# Mutating a Minibinder Against the ATP Synthase Epsilon Chain

A proline in a loop, next to a glutamate, marks one edge of this site on the ATP synthase epsilon chain from Planctomycetota. Beside it, strands display valine, leucine, methionine and phenylalanine among polar neighbors.

Target sequence: MAQSKGIELVVVTPERQVLSQTVHSVVIPAHDGELGVLPGRASLMCELGIGQLRYSDAAGEHRLFIDGGFAQVHQNSVAVLTTRALSSGEITDDLIRGEESAESGAAARPAAQRQLAHRRVSVMRALRPTRR

Starting binder: SIEDLKKRLERIAAAGSEEARIMAKFLIRVVEKNPSLALKVVELYEKFVGDTDLGEIVRLMKEAVEAN

Modelled complex:
């Protein structure tokens, strides 16, 4: 087949498979920046940062909060292994407040851990749907 | 023998390649929360073969599934 094929995207947390779908494109939140995946990309494995997983299909662009982890890219497949993957509808004010409270209580932790906590809240706020 | 599997994964988490260490830590959590999902994770990894530390993880997970 010379036709462009989709990318098989699978997202897994320790508790469940969050997503398994053929998509047109994927942008993963690699540790050191965003990494775009299109069909035919060379195989690789990379560590994920805290950020957005973005993917597109016929309905448009979709986004998931990713809380670190690991991604594997092979041909037309992307597997994302993360501790948490949340859609915008799953991100509530209570969840963000819980993250803020837990991170405030970590004042004795290394500064890098406090930066990660700040990053989680920042990404969650960016993904939260506008209340109407 | 979930405890034995965790001990083996912990050794990989301490001494493996960076990728294998990260995967071992993830799988410890999977085994604790949802052991049946562990095989799905192993199947995803089989597509990316070539790392001996990762191959050991695949073997350990298959053994754990068979034991249950």
């Amino acid at each position: 087949m010379a036709q462009s094929k989709g990318i098989e995207l699978v997202v897994v947390t320790p508790e469940r498979q969050v997503l398994s779908q053929t998509v047109h494109s994927v942008v993963i939140p690699a540790h050191d920046g965003e990494l775009g995946v299109l069909p035919g990309r060379a195989s690789l494995m990379c560590e994920l940062g805290i950020g957005q997983l973005r993917y597109s299909d016929a309905a448009g662009e979709h986004r998931l909060f990713i809380d670190g982890g690991f991604a594997q890219v092979h041909q037309n497949s992307v597997a994302v292994l993360t501790t948490r993957a949340l859609s915008s509808g799953e991100i509530t004010d209570d969840l963000i407040r819980g993250e803020e409270s837990a991170e405030s209580g970590a004042a004795a932790r290394p500064a890098a851990q406090r930066q990660l906590a700040h990053r989680r809240v920042s990404v969650m706020r960016a993904l939260r749907p506008t209340r109407r | 023998s979930i405890e034995d599997l965790k001990k083996r994964l912990e050794r990989i988490a301490a001494a493996g390649s960076e990728e294998a260490r990260i995967m071992a830590k993830f799988l410890i959590r999977v085994v604790e929360k949802n052991p049946s999902l562990a095989l799905k994770v192993v199947e995803l990894y089989e597509k990316f073969v070539g790392d001996t530390d990762l191959g050991e993880i695949v073997r350990l997970m298959k053994e754990a599934v068979e034991a249950n």

All structures and binding outcomes here are computed predictions rather than experimental measurements. The 68-residue binder meets the target with its second and third helices. Each candidate is made from, and compared with, the best design so far, called the parent sequence.

## K to P at position 33, K to N at position 40

Binder K33, in helix 2, grazes target P14 and E15, while K40, in helix 3, just reaches target Q17. The candidate ranks lower, and no reliable complex emerges. Proline may disturb the end of helix 2, although either mutation could be responsible.

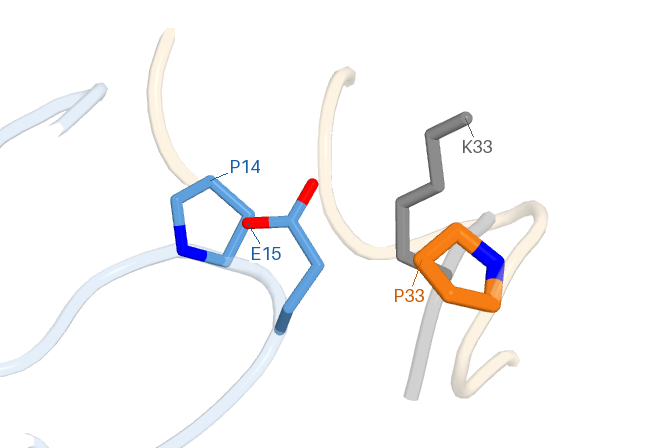
K to P at position 33, overlaid on the parent's pose, with the old side chain gray, the new one orange and target P14 and E15 blue. Throughout, dashed lines are the polar contacts of just the one model drawn; the description keeps to bonds found in a majority of the models.

## K to D at position 40

The lysine that brushes target Q17 now changes alone. Predicted binding is reduced, and the binder's placement becomes uncertain. So marginal a contact does not readily explain the loss, which may reflect a wider effect of removing the positive charge.

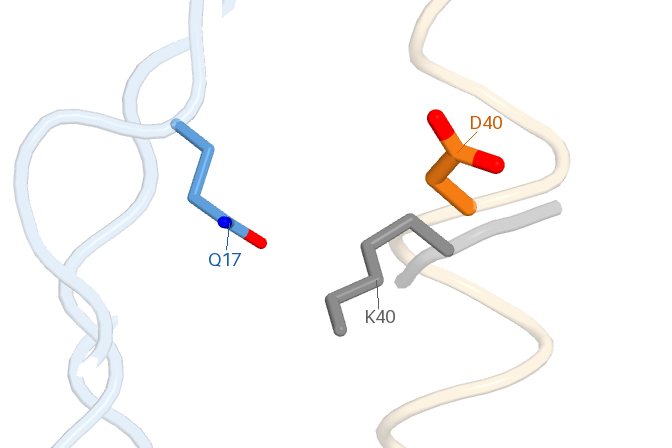
K to D at position 40, with target Q17.

## E to I at position 19, V to I at position 30

In helix 2, E19 rests against target M45, and V30 against target P14. The calculation disfavors the pair and gives no dependable pose. An extra methyl group might crowd the proline, but the two effects cannot be separated.

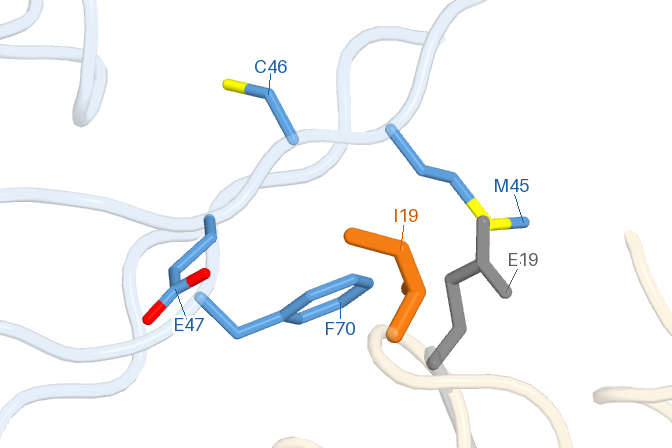
E to I at position 19, with target M45, E47 and F70.

## F to L at position 26, F to E at position 48

F26, in helix 2, nestles among target V12, T13, P14, L81 and T82. F48, in helix 3, lies against target Q72 and H74. Predicted affinity decreases, and the new contacts cannot be assigned. Leucine may underfill the space of the F26 ring, though the added charge could also matter.

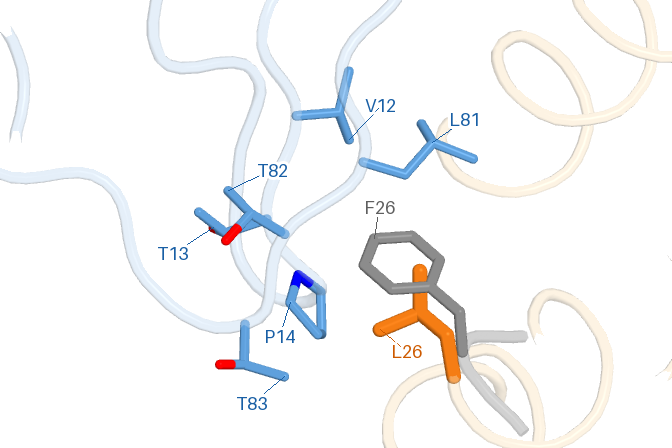
F to L at position 26, overlaid on the parent's pose, with target V12, P14 and L81.

## K to R at position 33, L to I at position 44

K33 lightly touches target P14 and E15, and L44, in helix 3, covers target V10 and A79. Predicted binding is essentially unchanged, so the parent sequence stays.

R33 leans on target P14 and forms a salt bridge with E15, and binder M23 gains target F70. Meanwhile, I44 keeps target V10 but loses A79. A gain and a loss may cancel, or both may be unimportant.

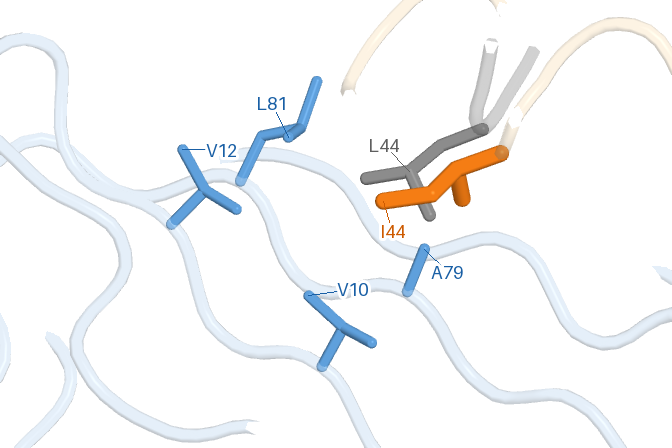
L to I at position 44, with target V10 and A79.

## R to L at position 29

R29 lies in helix 2, alongside target P14. The candidate ranks about level with the parent sequence and is not kept. Leucine preserves the contact, suggesting that a nonpolar surface serves here about as well as the charged side chain.

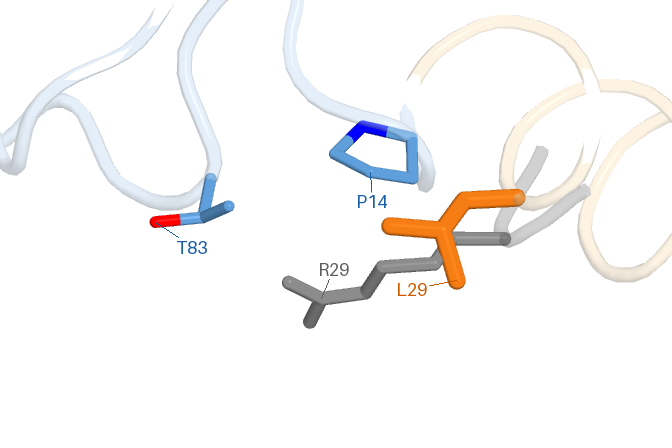
R to L at position 29, with target P14 and T83.

## V to Y at position 30, Y to F at position 45

V30 touches target P14, while binder Y45, in helix 3, spans target M45, Q72 and L81. Together the mutations are expected to hurt. No trustworthy pose shows why. Tyrosine may be too bulky beside the proline, and the cost of losing the hydroxyl at position 45 is unknown.

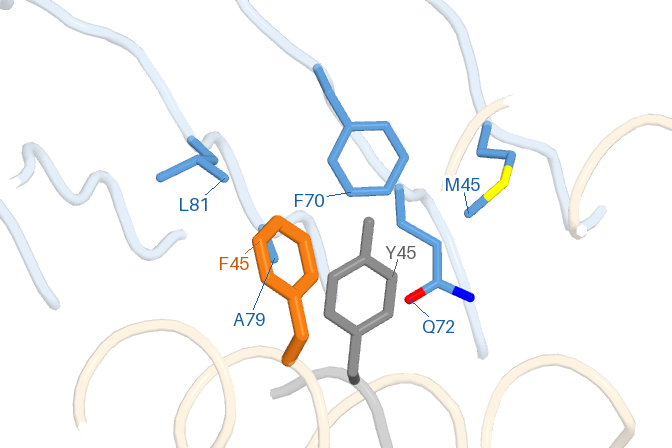
Y to F at binder position 45, with target M45, Q72 and L81.

## E to S at position 18, I to V at position 22

Both positions are in helix 2, where E18 has no stable target partner and I22 meets target F70. Predicted affinity stays about the same, and neither mutation is retained. S18 also makes no lasting contact, and V22 still reaches target F70, so a smaller hydrophobic side chain appears sufficient.

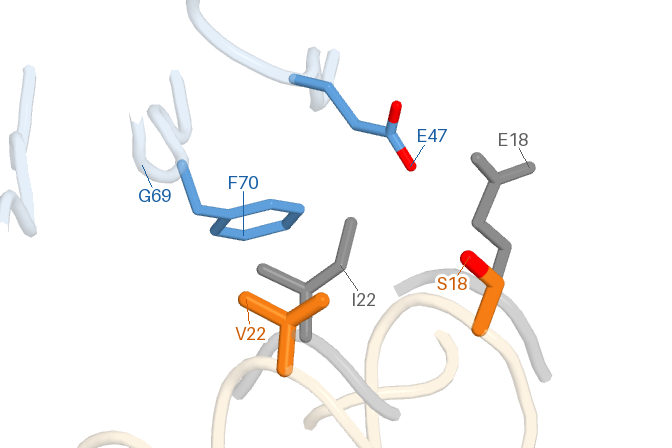
I to V at position 22 and E to S at position 18, with target E47, G69 and F70.

## Y to L at position 45, F to N at position 48

Two aromatic residues of helix 3 change together. Y45 contacts target M45, Q72 and L81, and F48 contacts target Q72 and H74. The candidate ranks higher and becomes the parent sequence.

L45 retains target L81, and N48 retains target H74. Elsewhere, binder M23 gains target F70, while binder E19 leaves target M45. Smaller side chains may let the helices settle better against the strands, and asparagine may suit its polar surroundings, but the credit belongs to the pair.

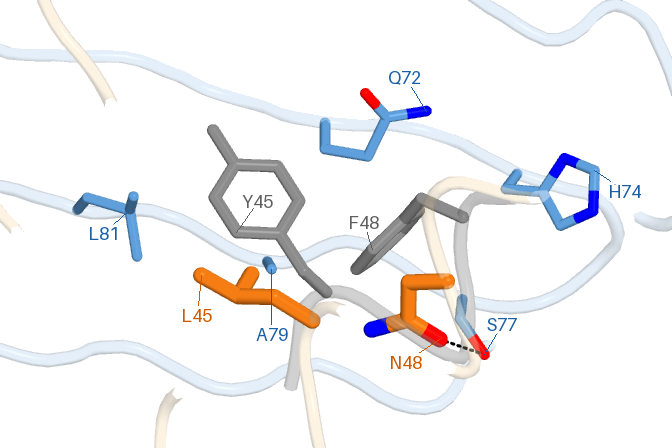
F to N at position 48 and Y to L at position 45, with the old binder overlaid on the new pose near target Q72, H74 and L81.

## V to D at position 41

In the new parent sequence, V41 of helix 3 sits against target V12. Predicted affinity decreases sharply, with no convincing bound arrangement. The likely cause is the cost of stripping water from a carboxylate to place it against a nonpolar surface.

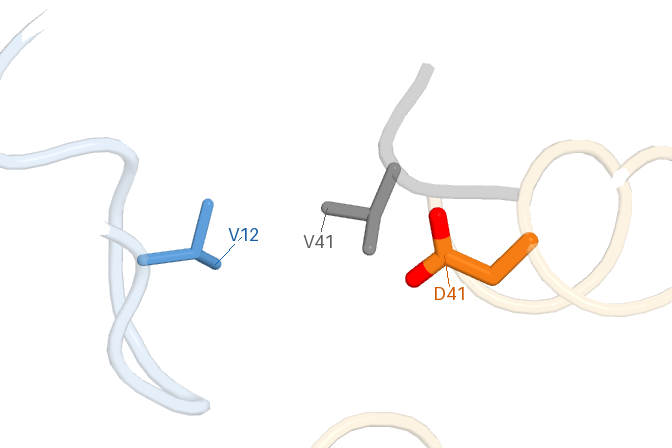
V to D at position 41, overlaid on the parent's pose, with target V12.

## E to P at position 19, F to M at position 26

E19 now touches target F70, and F26 still lies among target V12, T13, P14, L81 and T82. This combination is disfavored by the calculation, and its pose is unresolved. Flexible methionine may be a poor substitute for a flat ring, and proline could also alter the start of helix 2.

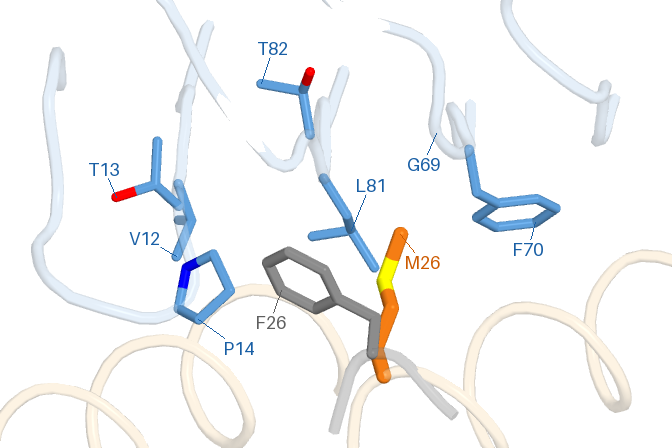
F to M at position 26, overlaid on the parent's pose, with target V12, P14 and L81.

## E to D at position 19, N to K at position 48

E19 borders target F70, and N48 borders target H74. Predicted binding is reduced. Without a reliable structure the cause stays open: aspartate shortens the reach at position 19, while lysine brings length and charge where a compact amide may fit better.

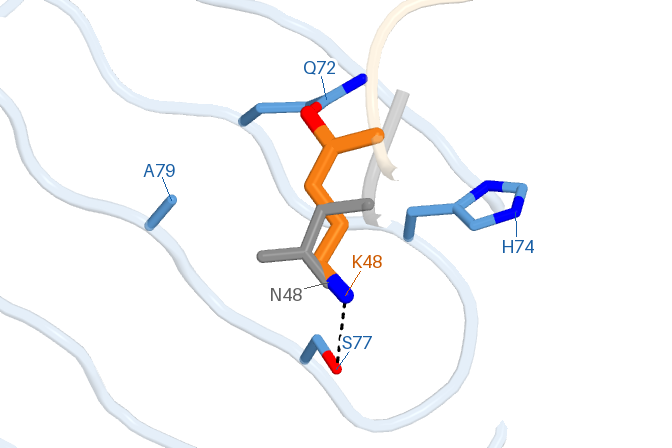
N to K at position 48, with target Q72, H74, S77 and A79.

## V to W at position 30

The valine against target P14 is replaced on its own. The candidate ranks lower and cannot be placed with confidence. Crowding is a reasonable inference, since isoleucine and tyrosine, also larger than valine, appear here in disfavored pairs.

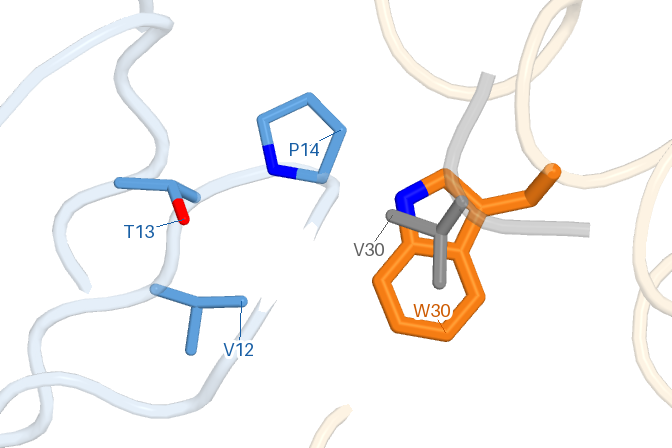
V to W at position 30, overlaid on the parent's pose, with target V12, T13 and P14.

## I to D at position 2, K to R at position 33

I2, in helix 1, makes no persistent target contact. In this parent sequence, K33 already forms a salt bridge with target E15. Predicted binding is greatly improved, and both mutations are carried forward.

R33 keeps the bridge and adds target P14, while D2 stays out of the interface. Binder E19 and I22 gain target M45 as binder L54 loses it, and binder M23 reaches target Q72.

Arginine's broad charged group plausibly fits the loop better. However, the same mutation gives no net gain when paired with I44 in the starting design, so context may matter, and D2 may contribute indirectly.

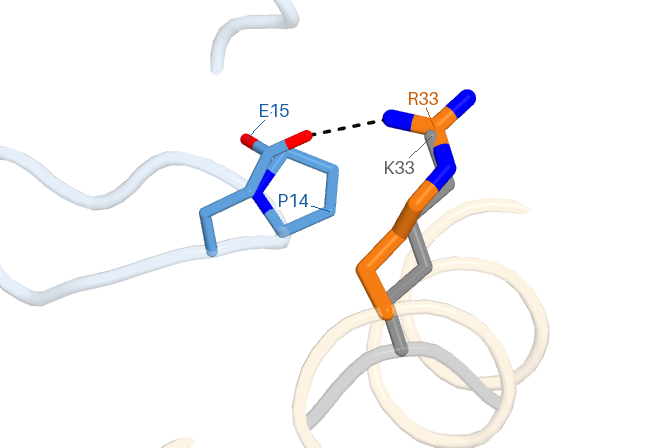
K to R at position 33, with target P14 and E15.

## I to K at position 22

I22 now lies against both M45 and F70 of the target. The calculation strongly disfavors the mutation.

K22 keeps target F70 and forms a salt bridge with target E47, but neither it nor binder E19 still touches target M45. Among other shifts, binder F26 loses target F70. The new ion pair apparently cannot repay the disturbed hydrophobic packing.

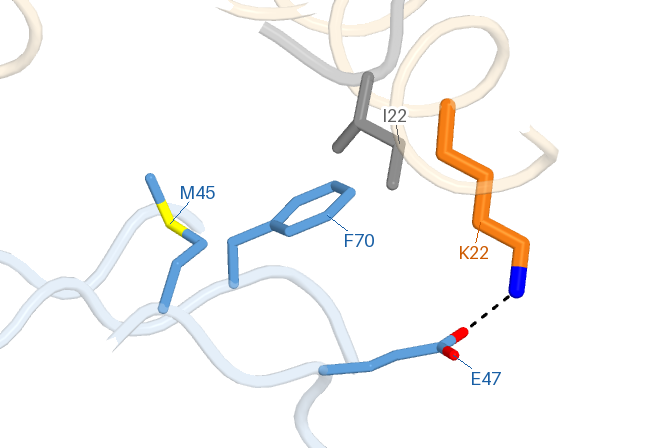
I to K at position 22, with target M45, E47 and F70.

## F to V at position 26, N to Q at position 34

F26 touches target V12, T13, P14, F70, L81 and T82. N34, in the loop after helix 2, hydrogen bonds to the backbone of target E15. The candidate ranks far lower, with no credible pose. Valine probably cannot span the ring's space, and the longer glutamine may misplace the hydrogen bond.

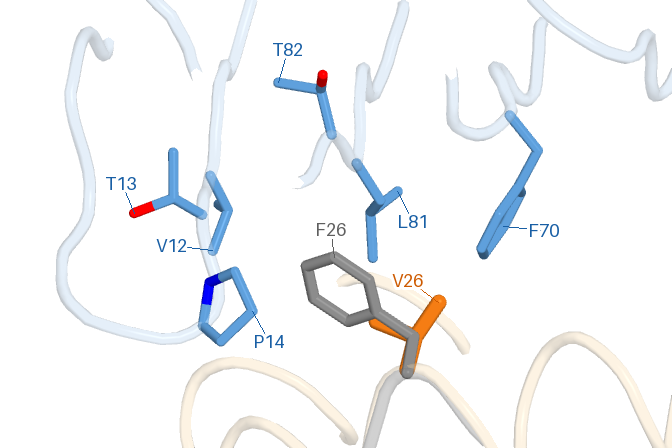
F to V at position 26, overlaid on the parent's pose, with target V12, P14, F70 and L81.

## R to E at position 33

R33 rests along target P14 and pairs with E15. Reversing its charge is expected to hurt severely. E33 still touches both residues but puts a negative charge beside target E15. Because the contacts persist and nothing else is mutated, the likeliest explanation is that repulsion replaces attraction.

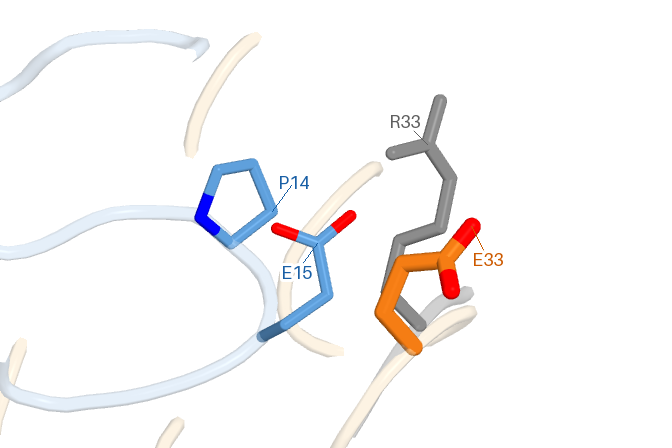
R to E at position 33, with target P14 and E15.

## L to M at position 45

Binder L45 contacts target F70 and L81. Predicted affinity increases, and the candidate becomes the parent sequence.

The new methionine keeps target L81, gives up F70 and makes a backbone hydrogen bond to target Q72. Binder L44 gains target V12 and binder N48 gains target A79, although binder M23 loses target Q72. An unbranched, flexible side chain may let helix 3 seat more closely.

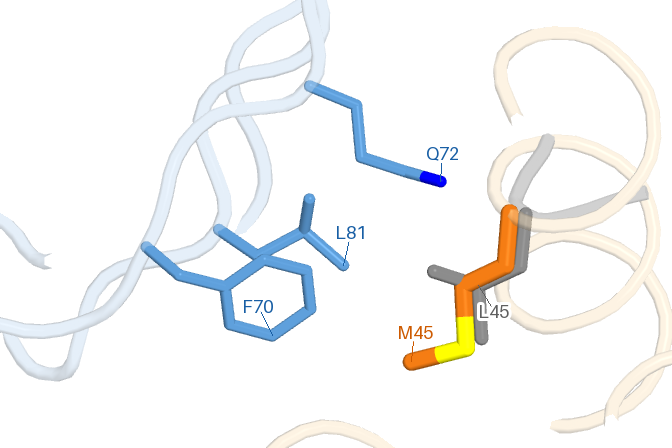
L to M at binder position 45, with target F70, Q72 and L81.

## E to K at position 19, L to F at position 37

E19 touches target M45, and L37, in helix 3, touches target R16. Predicted binding is about the same, so the parent sequence stands.

K19 keeps its neighbor, and F37 spreads over target V12, P14, E15, R16 and Q17. However, binder N48 loses target A79 and its hydrogen bond to target S77. Gains at one end of helix 3 may be offset at the other.

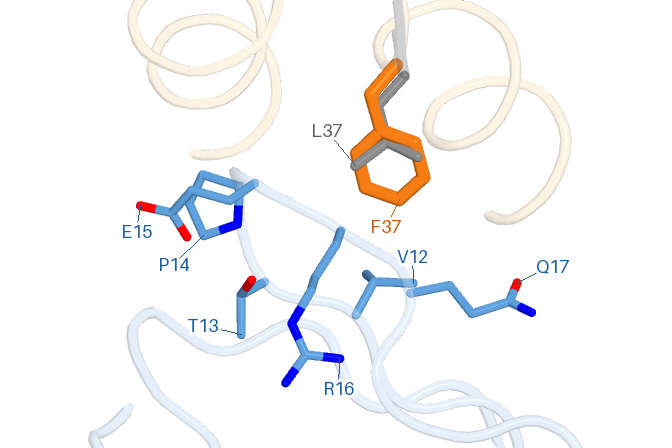
L to F at position 37, with target V12, P14, E15, R16 and Q17.

## The resulting design and its interface

The best design carries I to D at position 2, K to R at position 33, Y to M at position 45 (by way of L) and F to N at position 48. It ranks far higher than the starting design, and its interface is predicted with confidence.

Final sequence: SDEDLKKRLERIAAAGSEEARIMAKFLIRVVERNPSLALKVVELMEKNVGDTDLGEIVRLMKEAVEAN

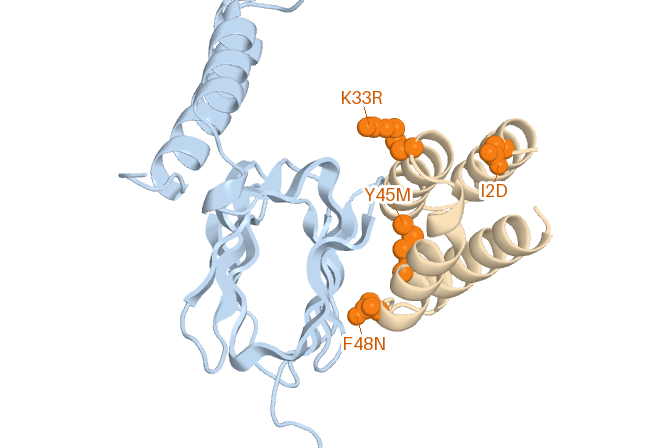
The whole final complex, with the target pale blue, the binder pale orange and side chains that differ from the start as orange spheres.

At the target's P14 loop, the predictions favor phenylalanine at binder position 26, reaching across to target F70 and L81. Every candidate replacing it ranks lower, though each carries a second mutation. The predictions also favor a small valine at position 30 and a positive residue at 33, arginine in the best design, facing target E15. Binder N34 holds the backbone of that glutamate.

Over the strands, the calculation prefers hydrophobic side chains at binder positions 22 and 41 and methionine over leucine at 45. Binder M23 and L44 extend this nonpolar face, and a compact asparagine at 48 hydrogen bonds to target S77. Positions 18, 29 and 37 appear more tolerant.

The predictions argue against acidic residues at binder positions 33, 40 and 41, bulk at 30 and lysine at 22, even though that lysine gains a salt bridge.